Recognition of a DUF1642 protein by a helical minibinder

The target is a DUF1642 domain-containing protein from Enterococcus faecalis, represented by this sequence: MKNYYHVKTQEAYDSLMAFLEVLGCKWSGDGDKPTEVDVFDMYEEETVIEVDENKVMVLGNMSLCEVVLNVTDFIDWTPELAKSAHFCITSAIRGIVDSVCSLLDILEKNSKVLEVAMKEETTKKEPMYEIPLPYAINATGKQQYLSFNTEKDRFVCTAKSNKLKQRFTETELRENVPEFYRELAKEV

Its site combines a hydrophobic helical surface, an accessible strand backbone and a nearby glutamate. The binder has 66 residues and starts as: MRREERMRRLKAMARSGPRNREEFEEQYQWLKRALEGGGEDEDEDYDEEEREILRKMLEVLEEARQ

Folding the sequences together gives this model.
């Protein structure tokens, strides 16, 4: 979808260029900023600025747009319209900011519930540790680790295995693992 | 060249106005040659609708020239 801006005066043209520059529009070809090239003198009151959905600008002529290109919808741009357009953009941005602030307030009011839930989640996501036992090598030369047998509710010494609990969180080290072994823990 | 393709080219020229004096003069001279017809540089025999478009484009540039 393309927009066709018709400007009748240099003042209207200048205000349009300032507005299109805020929107990030660029001239076709070299990609100049709207205000870097002044083309109003070419067609004067017949000046049309075409802007496509990619924010690319092209200089056009009112009569050619109407007669050859069959354009029917023009935005008759004035400096007064520019003031309203800038106000609308500023108001939209302000509305977004207010909505974000309202969301933050809601989250803050519910932060106690979230704090409890995040504590539970953080425990599950803590760094994991394993406990290699120095000088404890089985007959096949494999490193032995402190392991917990959940079925028998006791610690055993085994080589690496996914059948026994061999990885512990920092909380588990502090609460469940005997003090003597904690100094041997290494992060995985 | 097919008429549909010629018409698209004419509309593209009408869409994109010259932004400086060099582009203006190139377009202006091209349009004059196209309307005067049949030089070796002009492979196309434009029909009346196409010639009306060319005349309108030239009229716009002549107004801008002043």
């Amino acid at each position: 979808m393309k927009n066709y801006y018709h400007v009748k005066t240099q003042e209207a043209y200048d205000s349009l260029m300032a507005f299109l520059e805020v929107l990030g529009c660029k001239w076709s070809g070299d990609g100049d900023k709207p205000t870097e090239v002044d083309v109003f003198d070419m067609y004067e009151e017949e000046t049309v600025i075409e802007v496509d959905e990619n924010k690319v600008m092209v200089l056009g002529n009112m009569s050619l747009c109407e007669v050859v290109l069959n354009v029917t919808d023009f935005i008759d741009w004035t400096p007064e319209l520019a003031k309203s357009a800038h106000f609308c953009i500023t108001s939209a941005i302000r509305g977004i900011v207010d909505s974000v602030c309202s969301l933050l307030d809601i989250l803050e009011k519910n932060s106690k519930v979230l704090e409890v839930a995040m504590k539970e989640e953080t425990t599950k996501k803590e760094p994991m540790y394993e406990i290699p036992l120095p000088y404890a090598i089985n007959a096949t030369g494999k490193q032995q680790y402190l392991s917990f047998n959940t079925e028998k509710d006791r610690f055993v010494c085994t080589a690496k295995s996914n059948k026994l609990k061999q990885r512990f969180t920092e909380t588990e080290l502090r609460e469940n693992v005997p003090e003597f072994y904690r100094e041997l823990a290494k992060e995985v | 060249m097919r008429r549909e393709e010629r018409m698209r080219r004419l509309k593209a020229m009408a869409r994109s106005g010259p932004r400086n004096r060099e582009e203006f003069e190139e377009q202006y001279q091209w349009l004059k040659r196209a309307l005067e017809g049949g030089g070796e540089d002009e492979d196309e025999d434009y029909d009346e609708e196409e010639r009306e478009i060319l005349r309108k484009m030239l009229e716009v540039l002549e107004e801008a020239r002043q």

Binder helices 1 and 3 cover target Leu64, Val68 and Leu69, helix 2 meets target Met42, and the loop after helix 1 lies against the strand at target Leu59. All structures and binding outcomes here come from computation, not experiment. Each design is made from the working design, the best so far, which is initially the starting sequence.

Judged against the working design, Gly17Met + Ile53Thr confers greatly diminished predicted binding. Binder Gly17, in the loop, makes a backbone hydrogen bond with target Leu59, and Ile53 in helix 3 rests on target Val68. The variant cannot be placed reliably, but methionine may crowd the loop, while threonine offers less hydrophobic surface.

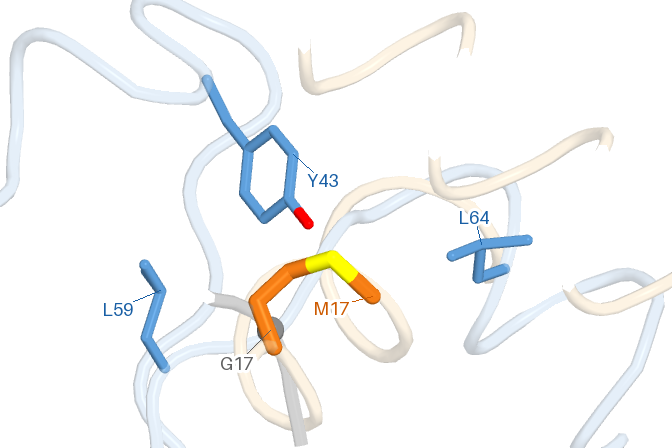
Gly17Met overlaid on the earlier pose, with the old residue gray, the new one orange, and target Tyr43, Leu59 and Leu64 blue. These views use one predicted model apiece and draw its polar contacts as dashes; the text goes by what most predictions agree on, which may be fewer bonds.

With Lys11Arg + Lys56Pro, the binder is predicted to hold the target far less firmly. Its Lys11 in helix 1 lies against target Leu69, and its Lys56 in helix 3 against target Leu64. No dependable new contacts emerge. Arginine is a conservative replacement, so helix-breaking proline is the likelier cause.

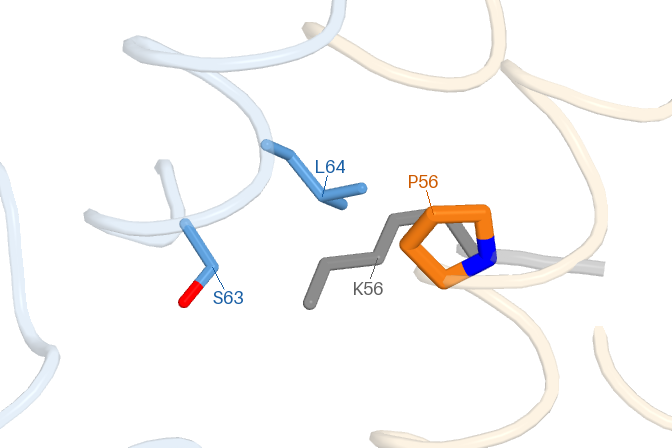
Lys56Pro overlaid on the earlier pose, with target Ser63 and Leu64.

With Ala14Gly + Arg15Met + Phe24Arg + Lys56Glu, the modelled complex seems much more loosely bound, and its geometry is uncertain. Methionine cannot reproduce the salt bridge from binder Arg15, in helix 1, to target Glu50. Glycine removes the methyl group facing target Val68, while the other substitutions put new charges where the binder meets target Met42 and Leu64.

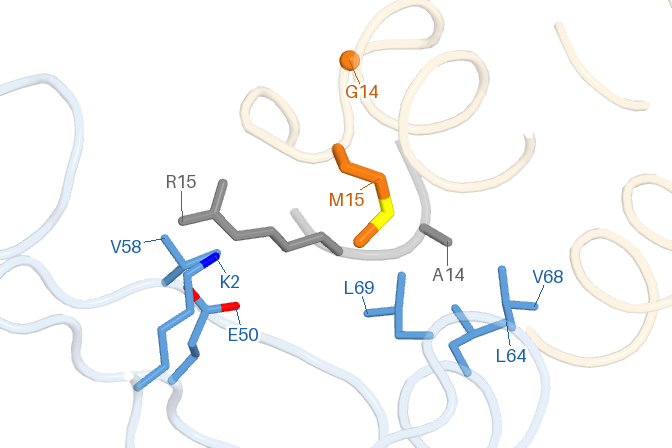
Ala14Gly + Arg15Met overlaid on the earlier pose, with target Glu50, Val68 and Leu69.

Carrying Ala14Leu + Lys56Glu, the binder forms a far weaker predicted interaction than the working design does. Leucine may be too bulky where binder Ala14 meets target Val68, and glutamate offers target Leu64 a shorter hydrocarbon stem than lysine. Without a trustworthy model, both explanations are tentative.

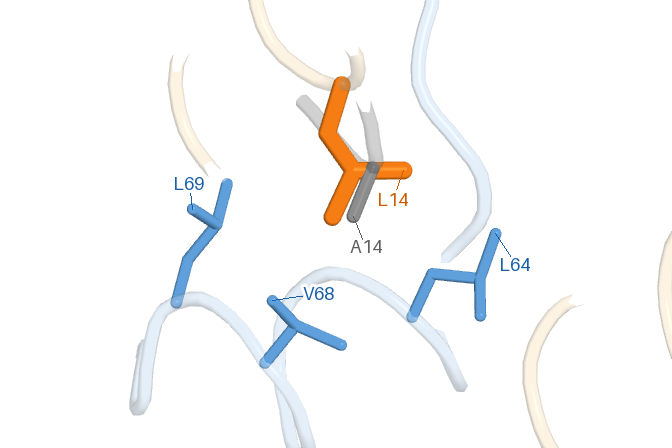
Ala14Leu with target Leu64, Val68 and Leu69.

Relative to the working design, Phe24Tyr + Ile53Arg + Val60Ala + Leu61Phe sharply diminishes computed binding and leaves the binder's position unclear. Binder Val60 in helix 3 nestles among target Tyr43, Asn61 and Leu64, a space alanine would fill less well. Arginine also brings charge toward target Val68, and neither effect can be separated from those of the aromatic substitutions.

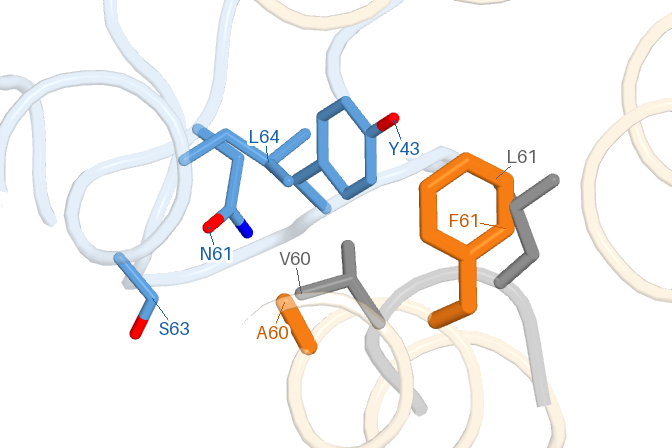
Val60Ala + Leu61Phe with target Tyr43, Asn61 and Leu64.

With Arg15Glu + Gly17Leu, the binder is expected to grip much less firmly, and it finds no convincing orientation. Glutamate would repel target Glu50, which arginine attracts. Leucine, like methionine before it, may prevent the loop from approaching the backbone of target Leu59.

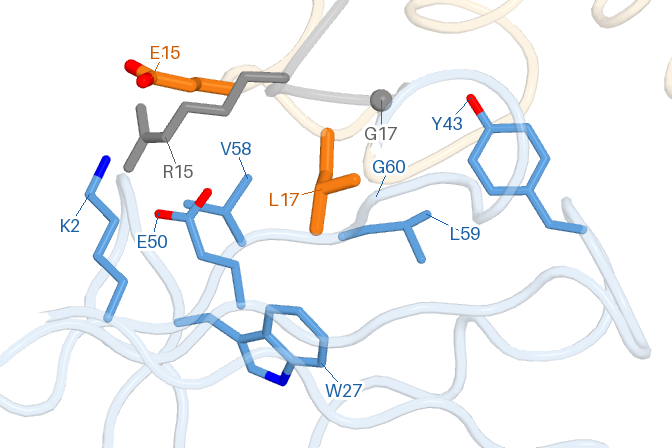
Arg15Glu + Gly17Leu overlaid on the earlier pose, with target Glu50 and Leu59.

With Pro18Arg + Arg19Phe + Phe24His + Leu61Met, the predicted complex seems far looser. In the working design's loop, Arg19 lies across target Trp27, Val39 and Leu59 and hydrogen-bonds to the backbone of target Ser28, which a phenyl ring cannot do. Binder Pro18 and Phe24, both against target Met42, also become more polar. The resulting contacts are unresolved.

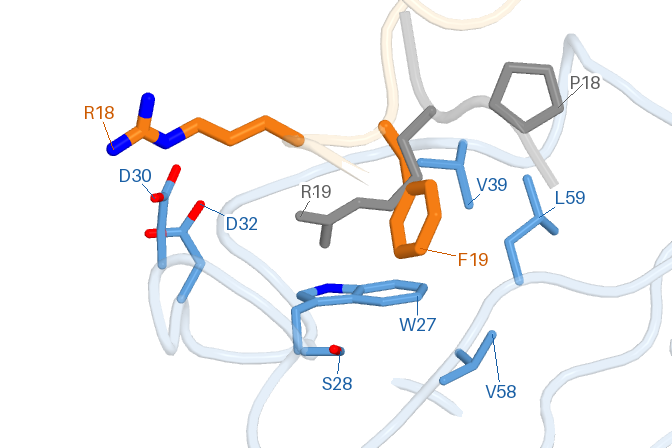
Pro18Arg + Arg19Phe overlaid on the earlier pose, with target Trp27, Ser28 and Val39.

Carrying Arg15Ile + Pro18Val + Leu61Val + Ala64Leu, the binder is predicted to interact much more weakly, with no well-defined arrangement. Isoleucine gives up the charge pairing with target Glu50, and leucine may overfill the spot where binder Ala64, in helix 3, touches target Met42 and Tyr43.

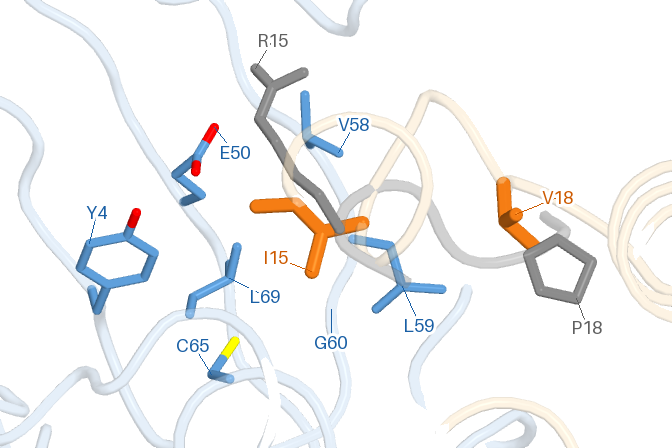
Arg15Ile + Pro18Val with target Glu50, Leu59 and Leu69.

Compared with the working design, Ala14Ile + Lys56Val confers much poorer predicted binding. The original residues touch target Val68 and Leu64, respectively, and the new ones cannot be located with confidence. Although hydrophobic, both branch at the beta carbon, which may strain their helices or crowd the interface.

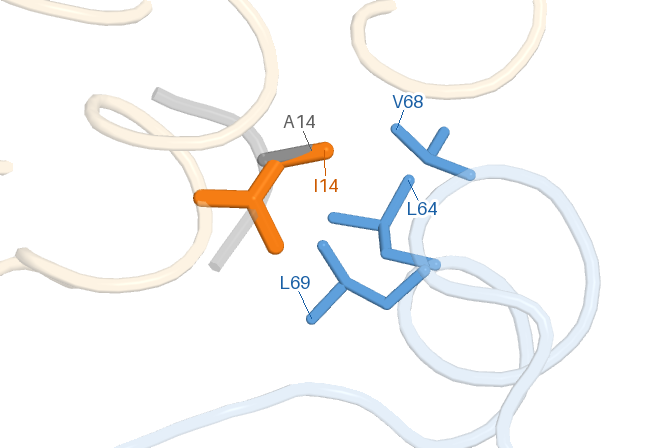
Ala14Ile with target Leu64, Val68 and Leu69.

With Ser16Asn + Lys56Leu, the binder is predicted to hold the target more firmly. Binder Leu56 keeps the contact with target Leu64 and adds target Val67. In the loop, Asn16 only grazes target Val58 and Leu59, as serine does, and elsewhere binder Ala64 loses target Tyr43. Leucine suits both a helix and a nonpolar patch, so it plausibly explains the gain, though it is not tested alone. This becomes the working design.

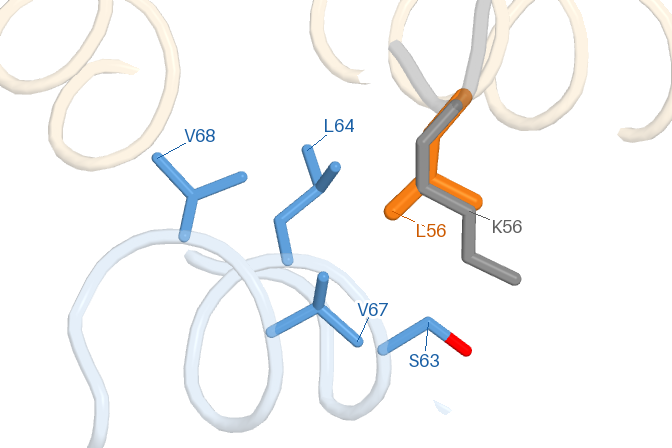
Lys56Leu with target Leu64, Val67 and Val68.

With Asn16Ile + Met57Leu, the computed complex seems much more loosely bound, and its structure is in doubt. Binder Asn16 only skims the target strand, while Met57 in helix 3 leans on target Leu64. These contacts do not readily explain so large a loss.

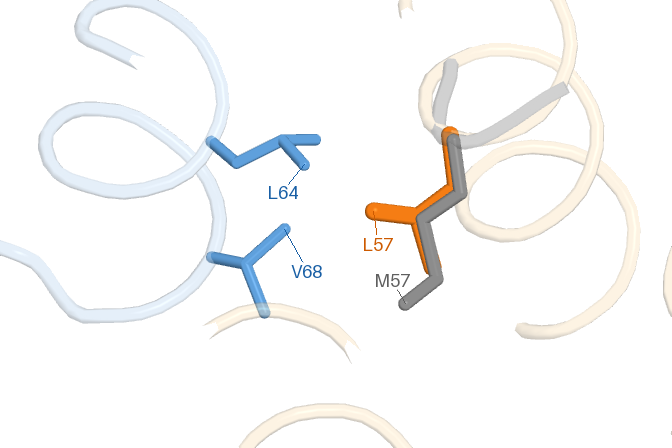
Met57Leu overlaid on the earlier pose, with target Leu64 and Val68.

Carrying Arg15Asn + Phe24Ile, the binder forms a far weaker modelled interaction than the working design, and cannot be positioned reliably. Short, neutral asparagine cannot form the salt bridge to target Glu50 and may not reach target Leu69. Isoleucine removes the flat ring that helix 2 presents to target Met42.

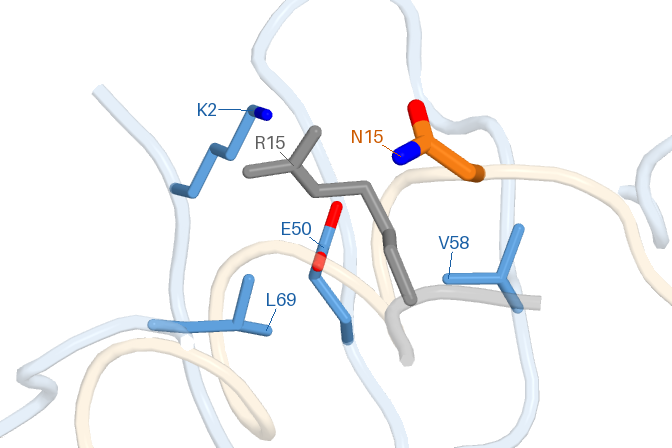
Arg15Asn overlaid on the earlier pose, with target Lys2, Glu50 and Leu69.

Judged against the working design, Lys11Leu + Leu56Val greatly reduces predicted binding. Binder Lys11 touches target Leu69, and binder Leu56 spans target Leu64 and Val67. Valine is shorter and less suited to a helix, so it may fail to span them, but with no credible structure either substitution could be responsible.

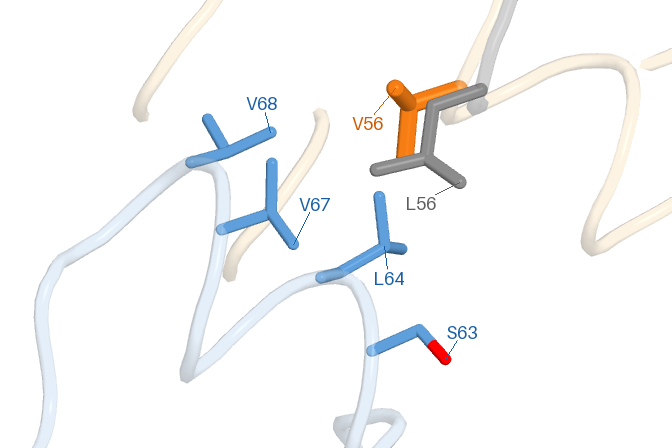
Leu56Val with target Leu64, Val67 and Val68.

With Ala14Leu + Phe24Val, the binder is expected to hold on far less firmly, and its placement is uncertain. In the working design, Ala14 fits against target Val68 and Leu69, and Phe24 against target Met42. The pair may add bulk where room is scarce while removing it where reach is needed.

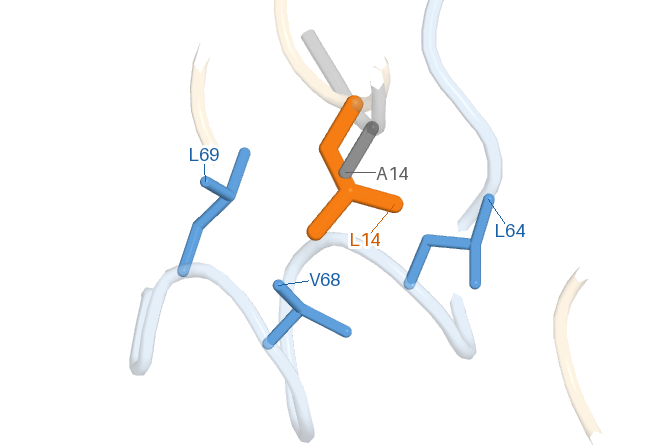
Ala14Leu overlaid on the earlier pose, with target Leu64, Val68 and Leu69.

With Arg15Trp + Arg19His, the modelled complex seems much looser, with no settled geometry. Tryptophan has no charge to offer target Glu50, and histidine is probably too short to lie along target Trp27 while reaching the backbone of target Ser28.

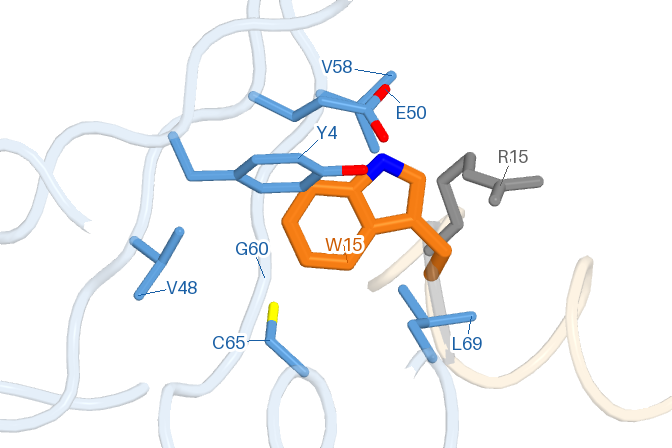
Arg15Trp with target Glu50, Val58 and Leu69.

Carrying Lys11Leu + Asn20Thr + Gln27Arg + Glu63Lys, the binder forms a stronger predicted interaction than the working design, and all four substitutions are kept. Binder Leu11 retains lysine's contact with target Leu69, which suggests that valine was the liability in Lys11Leu + Leu56Val. Thr20 in the binder's loop only brushes target Met42, as asparagine does. Position 27 in helix 2 still has no steady partner, and Lys63 in helix 3 gains a marginal contact with target Glu46.

Other contacts shift as well. Binder Asn16 settles against target Val58, binder Arg19 adds a hydrogen bond to target Ser28, and binder Arg21 gains one to the backbone of target Asp41, while binder Pro18 and Ala64 leave target Met42. A reseated loop and more positive charge near an acidic surface may both help, but no single substitution can be credited.

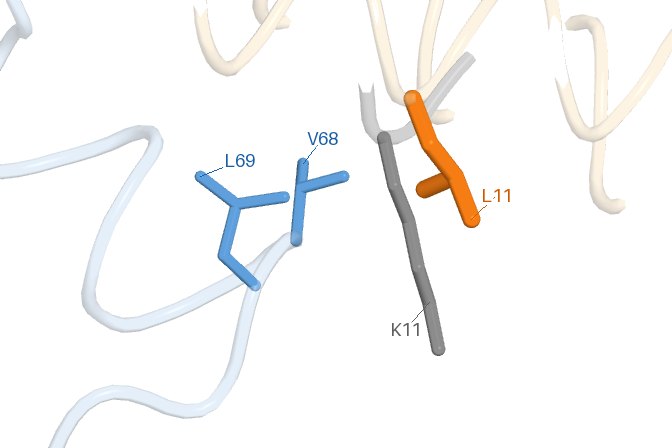
Lys11Leu with target Val68 and Leu69.

The best design overall carries Lys11Leu + Ser16Asn + Asn20Thr + Gln27Arg + Lys56Leu + Glu63Lys. Its interface is modelled with confidence, and it is predicted to bind far better than the start. Its sequence is: MRREERMRRLLAMARNGPRTREEFEERYQWLKRALEGGGEDEDEDYDEEEREILRLMLEVLEKARQ

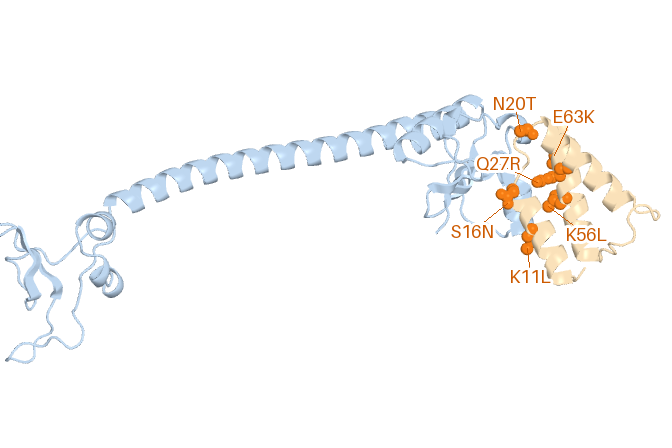
The whole final complex, with the target pale blue, the binder pale orange, and side chains that differ from the start as orange spheres.

The predictions favor a binder that covers the target's nonpolar surface with side chains of fitting size. Binder Leu11, Ala14, Ile53, Leu56 and Met57 meet target Leu64, Val67, Val68 and Leu69, while binder Phe24, Val60 and Leu61 cover target Met42 and Tyr43. Polar contacts complete the fit: binder Arg15 pairs with target Glu50, Gly17 bonds to the target's strand backbone, and the binder's long Arg19 and Arg21 reach target Ser28 and Asp41.

They disfavor designs that add bulk at binder positions 14 or 17, replace Arg15, Arg19 or Phe24, make position 53 polar, or put proline, glutamate or valine at 56. Because every design changes several residues together, these preferences remain inferences.